The nanobody covered a surface of a 2Fe-2S ferredoxin-type domain-containing protein where loops meet helices and strands. This surface offered nonpolar side chains, accessible backbone and several acidic residues.

Target sequence: MARLIITSDDEQQEFELEDNSSIIDPCESAGIPFACTEGVCGTCVIEVLEGQDSLSDFTEEEKDFLGEPEDSIERLACQCRIKDGCVKITF

Starting nanobody, numbered sequentially rather than by an antibody scheme: QVQLQESGGGLVQAGGSLRLSCTTSGRTDDIFVLSWFRQAPGEEREFVGAWNARLGNIRYADSVKGRFTISRDNAKNTFYLQMNSLKTEDTAVYYCAALVMTHRNDGGMNELYWGQGTQVTVSS

Folding the sequences together gives this model.
């Protein structure tokens, strides 16, 4: 099982997820907007506070929209899978 | 805090052109993304194209590449979609949307704002 912690407005929500699963559903329930899930519209942008190594690699869509990984702590939530461990994000 | 109003829709013959406008108002300095979406009756909303304000790049859906062009007039706070070589399958309500990024470290949240939509009808 993997843990996803989503913070906003000084509040935290925690989700247990299967390893290697999409984070769309917990992110959407926490209030992160998703106008698309294809990585093209940018509405699901998040900031990764902890656990970047536990998220899947940047997709080409993410690189095209956000820039190269070494220059950004941002991800597109619709492009992320949580591999294992614990990930903490904000939006 | 951000309001969006689409205009420019209408009835046009296949092969024709139309330009849509999206006027933004309110706290527009924090807009991160401006985008166009469309939705035909009984269909899911479809991405058309987007402008990334941070990087300045523009992306288009494959179905409209080469036919549609996004542009802006910052002095008028207006975001355009120029649609050329229109086809009947382009018939839809077109929406503009704005993603506003607030202060992340101050406990703010990103917010997505939508316009009311403008109808485009392409007849054969």
């Amino acid at each position: 099982m993997a843990r996803l912690i989503i913070t906003s407005d000084d509040e935290q929500q925690e989700f247990e997820l299967e390893d290697n699963s999409s984070i769309i559903d917990p992110c959407e329930s926490a209030g992160i907007p998703f106008a698309c899930t294809e990585g093209v519209c940018g509405t699901c942008v998040i900031e990764v506070l902890e656990g970047q190594d536990s998220l899947s690699d940047f997709t080409e869509e993410e690189k095209d929209f956000l820039g190269e990984p070494e220059d950004s702590i941002e991800r597109l939530a619709c492009q992320c899978r949580i591999k294992d461990g614990c990930v903490k994000i904000t939006f | 805090q951000v309001q969006l109003q689409e205009s420019g829709g209408g009835l046009v013959q296949a092969g024709g052109s139309l330009r849509l406008s999206c006027t933004t108002s309110g706290r527009t300095d924090d807009i991160f993304v401006l985008s166009w979406f469309r939705q035909a009756p009984g269909e899911e909303r479809e991405f058309v194209g987007a402008w990334n304000a941070r990087l300045g790049n523009i992306r288009y859906a494959d179905s409209v590449k080469g036919r549609f062009t996004i542009s802006r007039d910052n002095a008028k706070n207006t975001f355009y979609l120029q649609m050329n070589s229109l086809k009947t399958e382009d018939t839809a309500v077109y929406y503009c949307a704005a993603l506003v990024m607030t202060h992340r470290n101050d406990g703010g949240m990103n917010e997505l704002y939508w316009g009311q939509g403008t109808q485009v009808t392409v007849s054969s």

At the start, the binding loops CDR1 and CDR2 gathered around target Phe65, while CDR3 reached from target Thr43 to Phe91. Framework residues covered target Ala35, Val40 and Cys41. All structures and binding outcomes here were computed, not measured.

The first trial, R104W, replaced a CDR3 arginine that lay against target Glu47 and hydrogen-bonded to the backbone of Thr90. The variant ranked about level with the start, which remained the current lead. Tryptophan rested on Thr90, perhaps making up in packing for the lost hydrogen bond.

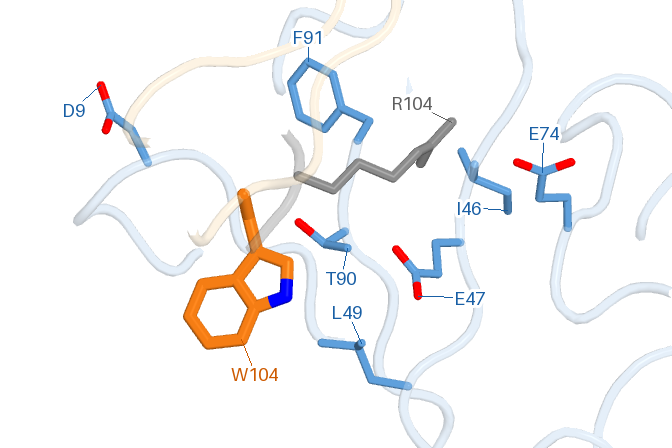
R104W is shown with the old side chain in gray, the new one in orange and target residues, including Glu47 and Thr90, in blue. In every panel, a dashed line is a polar contact in that particular model; the text counts only contacts that most of the models share.

L99W enlarged a CDR3 leucine that sat against target Thr43. It was far inferior by the score and was dropped. No reliable binding pose was predicted, so the new contacts were unknown, but the indole ring may have been too bulky for the space.

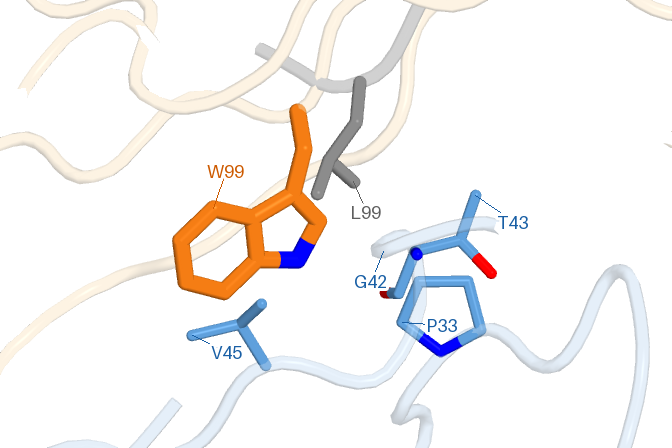
L99W is shown beside target Pro33, Gly42, Thr43 and Val45.

In CDR1, F32I removed an aromatic ring that touched target Val45 and Phe65. The ranking hardly moved, and phenylalanine stayed. Isoleucine only grazed Val45, suggesting that a smaller hydrophobic group could serve here without reproducing all of the ring's contacts.

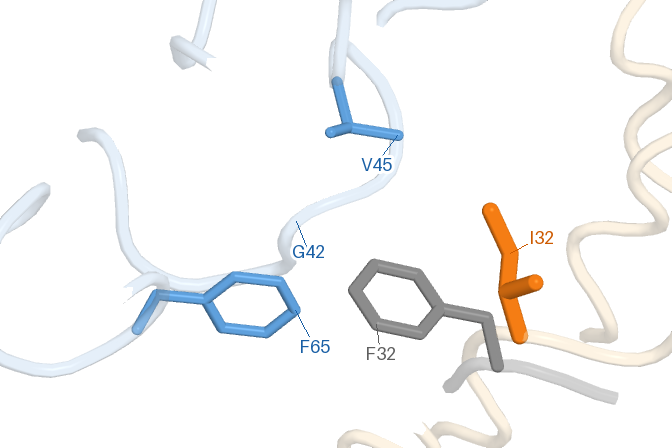
F32I is shown with target Gly42, Val45 and Phe65.

N110E altered a CDR3 asparagine that hydrogen-bonded to the backbone of target Val45 and leaned on Phe91. This change ranked worse and was set aside. Glutamate touched target Pro33 and Phe91 but lacked the hydrogen bond, while binder Ala50 and Leu99 gained contacts with target Phe65 and Val45, respectively. A carboxylate cannot donate a hydrogen bond as an amide can, and the extra packing apparently did not compensate.

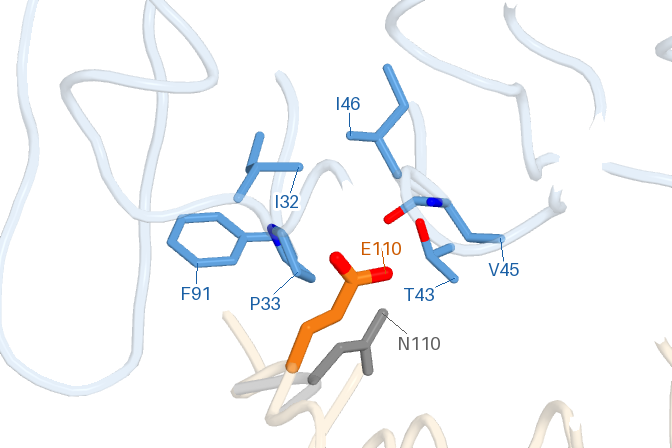
N110E is shown near target Pro33, Val45 and Phe91.

N57I replaced a CDR2 asparagine that hydrogen-bonded to the backbone of target Asp64. Superior by the score, the variant became the current lead. Isoleucine settled against target Phe65. Binder Phe32 also gained contacts with target Leu66 and Glu74, as did binder Val33 with target Gly42. Broader packing around the target's aromatic ring may have helped in this background.

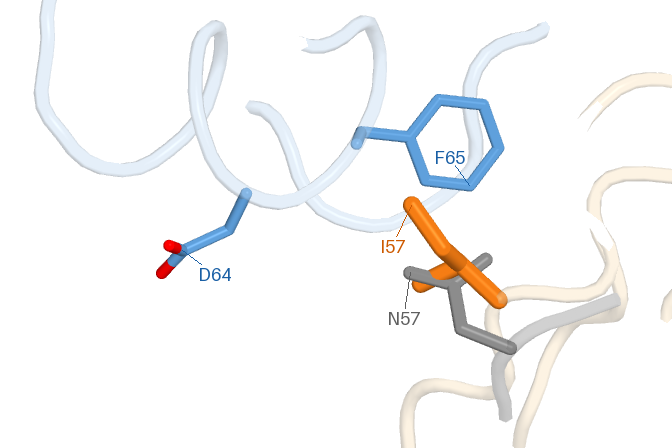
N57I is shown beside target Asp64 and Phe65.

The next trial combined two CDR3 changes, T102S+M109R. The threonine had no consistent target partner, and the methionine lay on target Phe91. The pair ranked better, and both were carried forward. Binder Ser102 only brushed Phe91, whereas Arg109 kept the packing and added a hydrogen bond to the backbone of target Ala30. Arginine's long stem and positive tip plausibly suited an aromatic ring on an acidic surface, but neither change was tested alone, so neither could be credited.

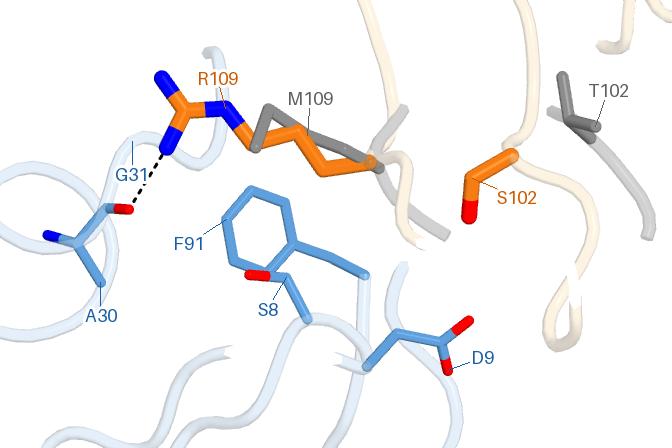
T102S+M109R is shown with target Ser8, Asp9, Ala30 and Phe91.

L99I exchanged the binder leucine on target Thr43 for its isomer. The result ranked far worse than the current lead, so leucine was kept. Isoleucine still touched Thr43, but binder Leu112 no longer did. Branching closer to the backbone may have disturbed the way these two CDR3 side chains shared the threonine.

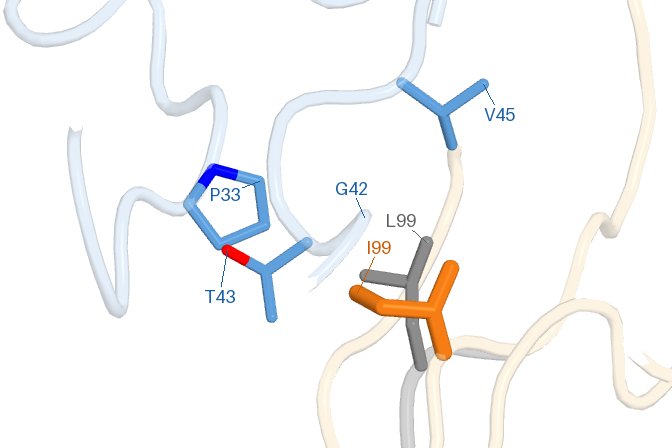
L99I is shown near target Pro33, Thr43 and Val45.

N105D+G108L changed a CDR3 asparagine with no lasting target contact and a glycine that skimmed target Ser8, Asp9 and Phe91. By the score this pair was far inferior, and it was discarded. Binder Asp105 found no steady partner, while Leu108 rested on target Phe91. These contacts did not explain the fall. The loop may have needed glycine's flexibility, or the added negative charge may have been unfavorable near an acidic target.

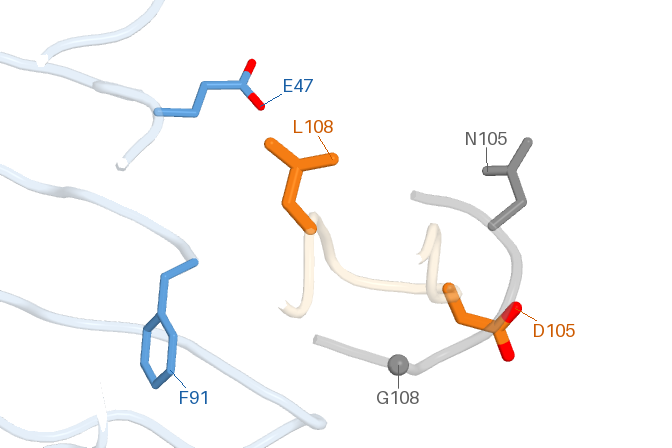
N105D+G108L is shown with target Glu47 and Phe91, with the old binder superimposed on the new pose.

I57N restored the starting residue in CDR2, where isoleucine was by then modelled in only light contact with target Asp64 and Phe65. The two versions ranked about equally, and the current lead kept isoleucine. Asparagine recovered its hydrogen bond to the Asp64 backbone. The earlier advantage of isoleucine therefore seemed to depend on the rest of the design.

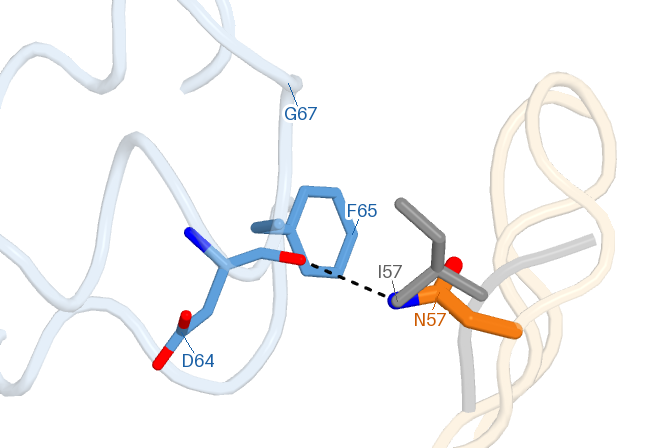
I57N is shown beside target Asp64, Phe65 and Gly67.

R104K conserved the charge of a binder arginine that now formed a salt bridge with target Glu47. It made no clear difference to the ranking and was not adopted. Lysine made only glancing contact with target Glu47, Thr90 and Phe91, while the backbone of binder Gly108 gained a hydrogen bond to target Asp9. As with tryptophan, arginine's particular interactions appeared replaceable.

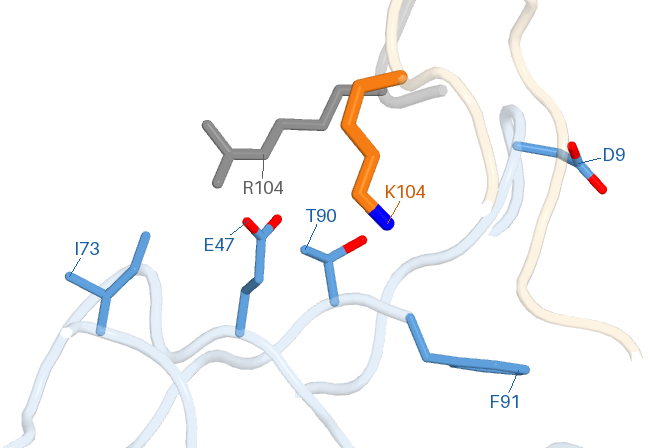
R104K is shown with target Asp9, Glu47, Thr90 and Phe91.

H103N replaced the neighboring CDR3 histidine, which had no regular contact with the target. The variant was neither superior nor inferior by the score, and histidine stayed. Asparagine was equally unengaged, probably leaving the interface much as it was.

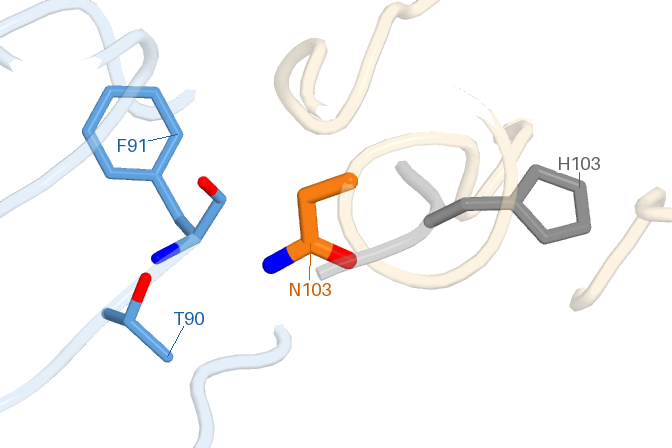
H103N is shown near target Thr90 and Phe91.

In CDR2, L55N put a polar amide in place of a leucine that rested on target Leu66. This design ranked better and became the current lead. Asparagine hydrogen-bonded to the backbone of both target Phe65 and Leu66. Elsewhere, binder Met101 gained contact with target Glu47, and binder Arg59 lost its packing against target Val40. The exposed stretch of target backbone was probably better served by a polar partner than by a hydrocarbon cover.

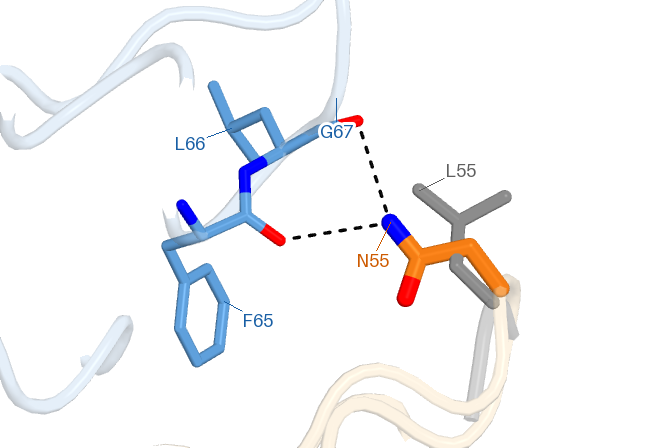
L55N is shown beside target Phe65, Leu66 and Gly67.

L99V shortened the CDR3 leucine that lay against target Thr43. It proved far inferior by the score and was rejected. Valine still reached Thr43, but binder Phe32 lost target Phe65, which binder Ala50 and Arg59 now touched, and binder His103 gained a hydrogen bond to target Glu47. The interface seemed to have shifted. Together with tryptophan and isoleucine, this suggested that the site needed both the length and the shape of leucine.

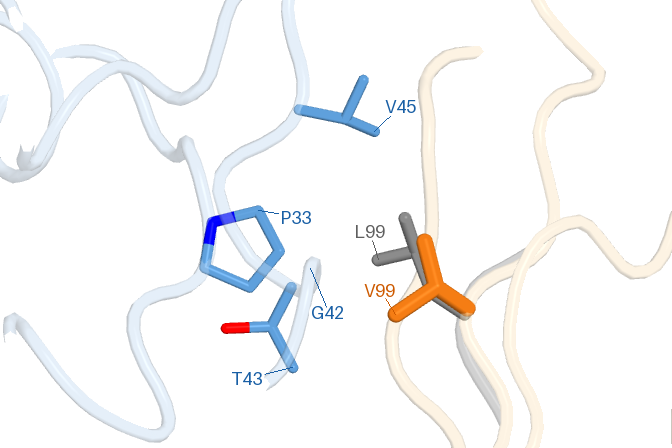
L99V is shown with target Pro33, Gly42, Thr43 and Val45.

R59M removed the charge from a CDR2 residue in loose contact with target Gly39, Val40, Glu61, Asp64 and Phe65. The ranking was essentially unchanged, so arginine remained. Methionine lay against Asp64 and Phe65, and its closer packing may have offset any lost attraction to the nearby acids.

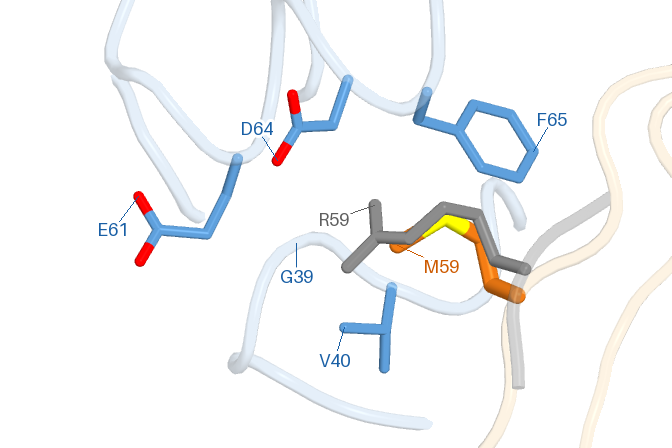
R59M is shown near target Val40, Glu61, Asp64 and Phe65.

G107P+R109S changed two CDR3 residues. The glycine lightly touched target Asp9. The arginine, in the current lead, lay against target Ser8 and Phe91, hydrogen-bonded to Ser8 and formed a salt bridge with Glu11. This combination ranked far worse and was not retained. Binder Ser109 made just a backbone-to-backbone hydrogen bond with Phe91, and Pro107 grazed target Asp9 and Thr90. Binder Asn55 also lost its bond to target Leu66, and binder Met101 its contact with target Glu47. The missing arginine, a loop stiffened by proline, or both could have been responsible.

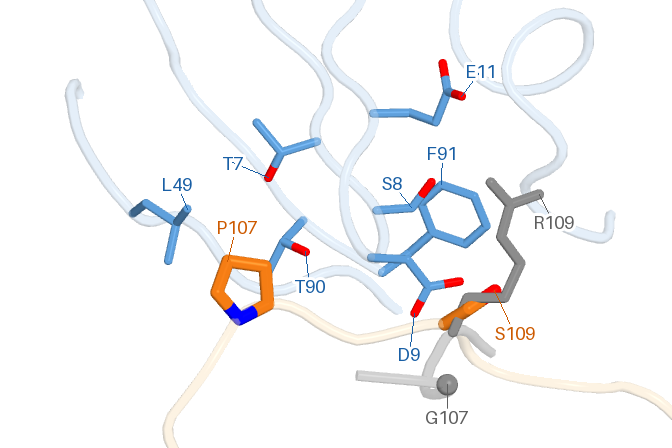
G107P+R109S is shown with target Ser8, Asp9, Glu11 and Phe91.

D106N neutralized a CDR3 aspartate that had no stable target partner. The variant ranked alongside the current lead and did not replace it. Asparagine also stayed unengaged, although binder His103 gained packing and a hydrogen bond with target Glu47. The charge at binder position 106 was probably too far from the surface to matter much.

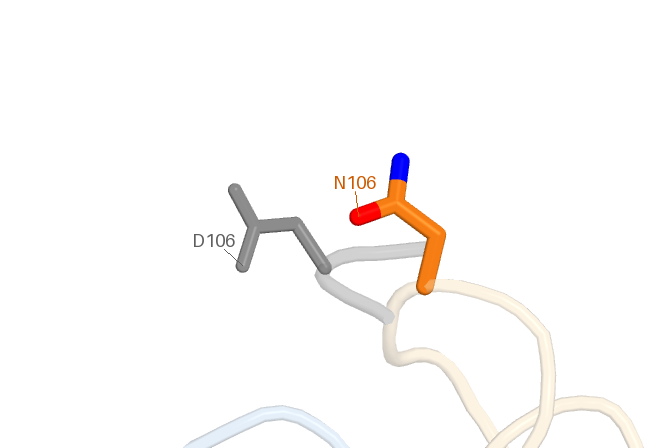
D106N is shown with the old binder superimposed on the new pose and no target residue near enough to draw.

F32D placed an acid in CDR1, where phenylalanine touched target Val45, Phe65 and Glu74. The design ranked far worse, and phenylalanine was kept. Aspartate held no steady contact. Binder Arg54 and Asn55 lost their hydrogen bonds to the target Leu66 backbone, and binder Met101 left target Glu47, although binder Arg59 gained contacts with target Gly39, Val40 and Glu61. Since isoleucine had been tolerated earlier, the likely problem was a negative charge on a hydrophobic patch beside Glu74, more than the loss of the ring.

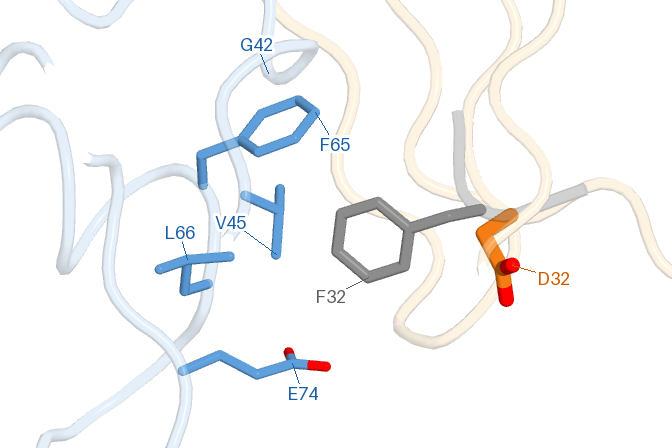
F32D is shown beside target Val45, Phe65, Leu66 and Glu74.

The best design overall carried L55N+N57I+T102S+M109R. It ranked far better than the start, and its interface was predicted with confidence.

Final sequence: QVQLQESGGGLVQAGGSLRLSCTTSGRTDDIFVLSWFRQAPGEEREFVGAWNARNGIIRYADSVKGRFTISRDNAKNTFYLQMNSLKTEDTAVYYCAALVMSHRNDGGRNELYWGQGTQVTVSS

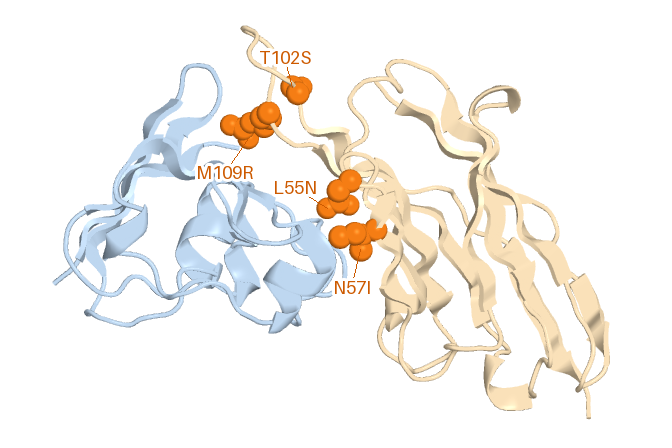
The whole final complex is shown with the target in pale blue, the binder in pale orange and the side chains that differ from the start as orange spheres.

For this target, the predictions favored closely fitted hydrophobic packing combined with hydrogen bonds to exposed backbone. Binder position 99 called for leucine against target Thr43, and position 32 for a hydrophobic side chain near target Val45 and Phe65. Asparagine was preferred at binder position 55, facing the backbone of target Phe65 and Leu66, and at 110, facing that of target Val45. Binder Arg109, favored together with Ser102, linked target Phe91 with Ser8 and Glu11. Isoleucine at binder position 57 helped in only one of two backgrounds, while positions 59, 103, 104 and 106 tolerated the changes tried.

Other binder residues supported the modelled interface but were never varied. Phe37, Phe47 and Trp114 covered the target loop from Ala35 to Cys41, binder Val33 and Asn52 met target Phe65, binder Arg54 paired with target Glu74, and binder Met101 and Leu112 extended the CDR3 packing.

The predictions disfavored bulky or beta-branched residues at binder position 99 and acids at 32 and 110. They also disfavored both paired changes that removed a CDR3 glycine, although the glycines' own contribution was not isolated.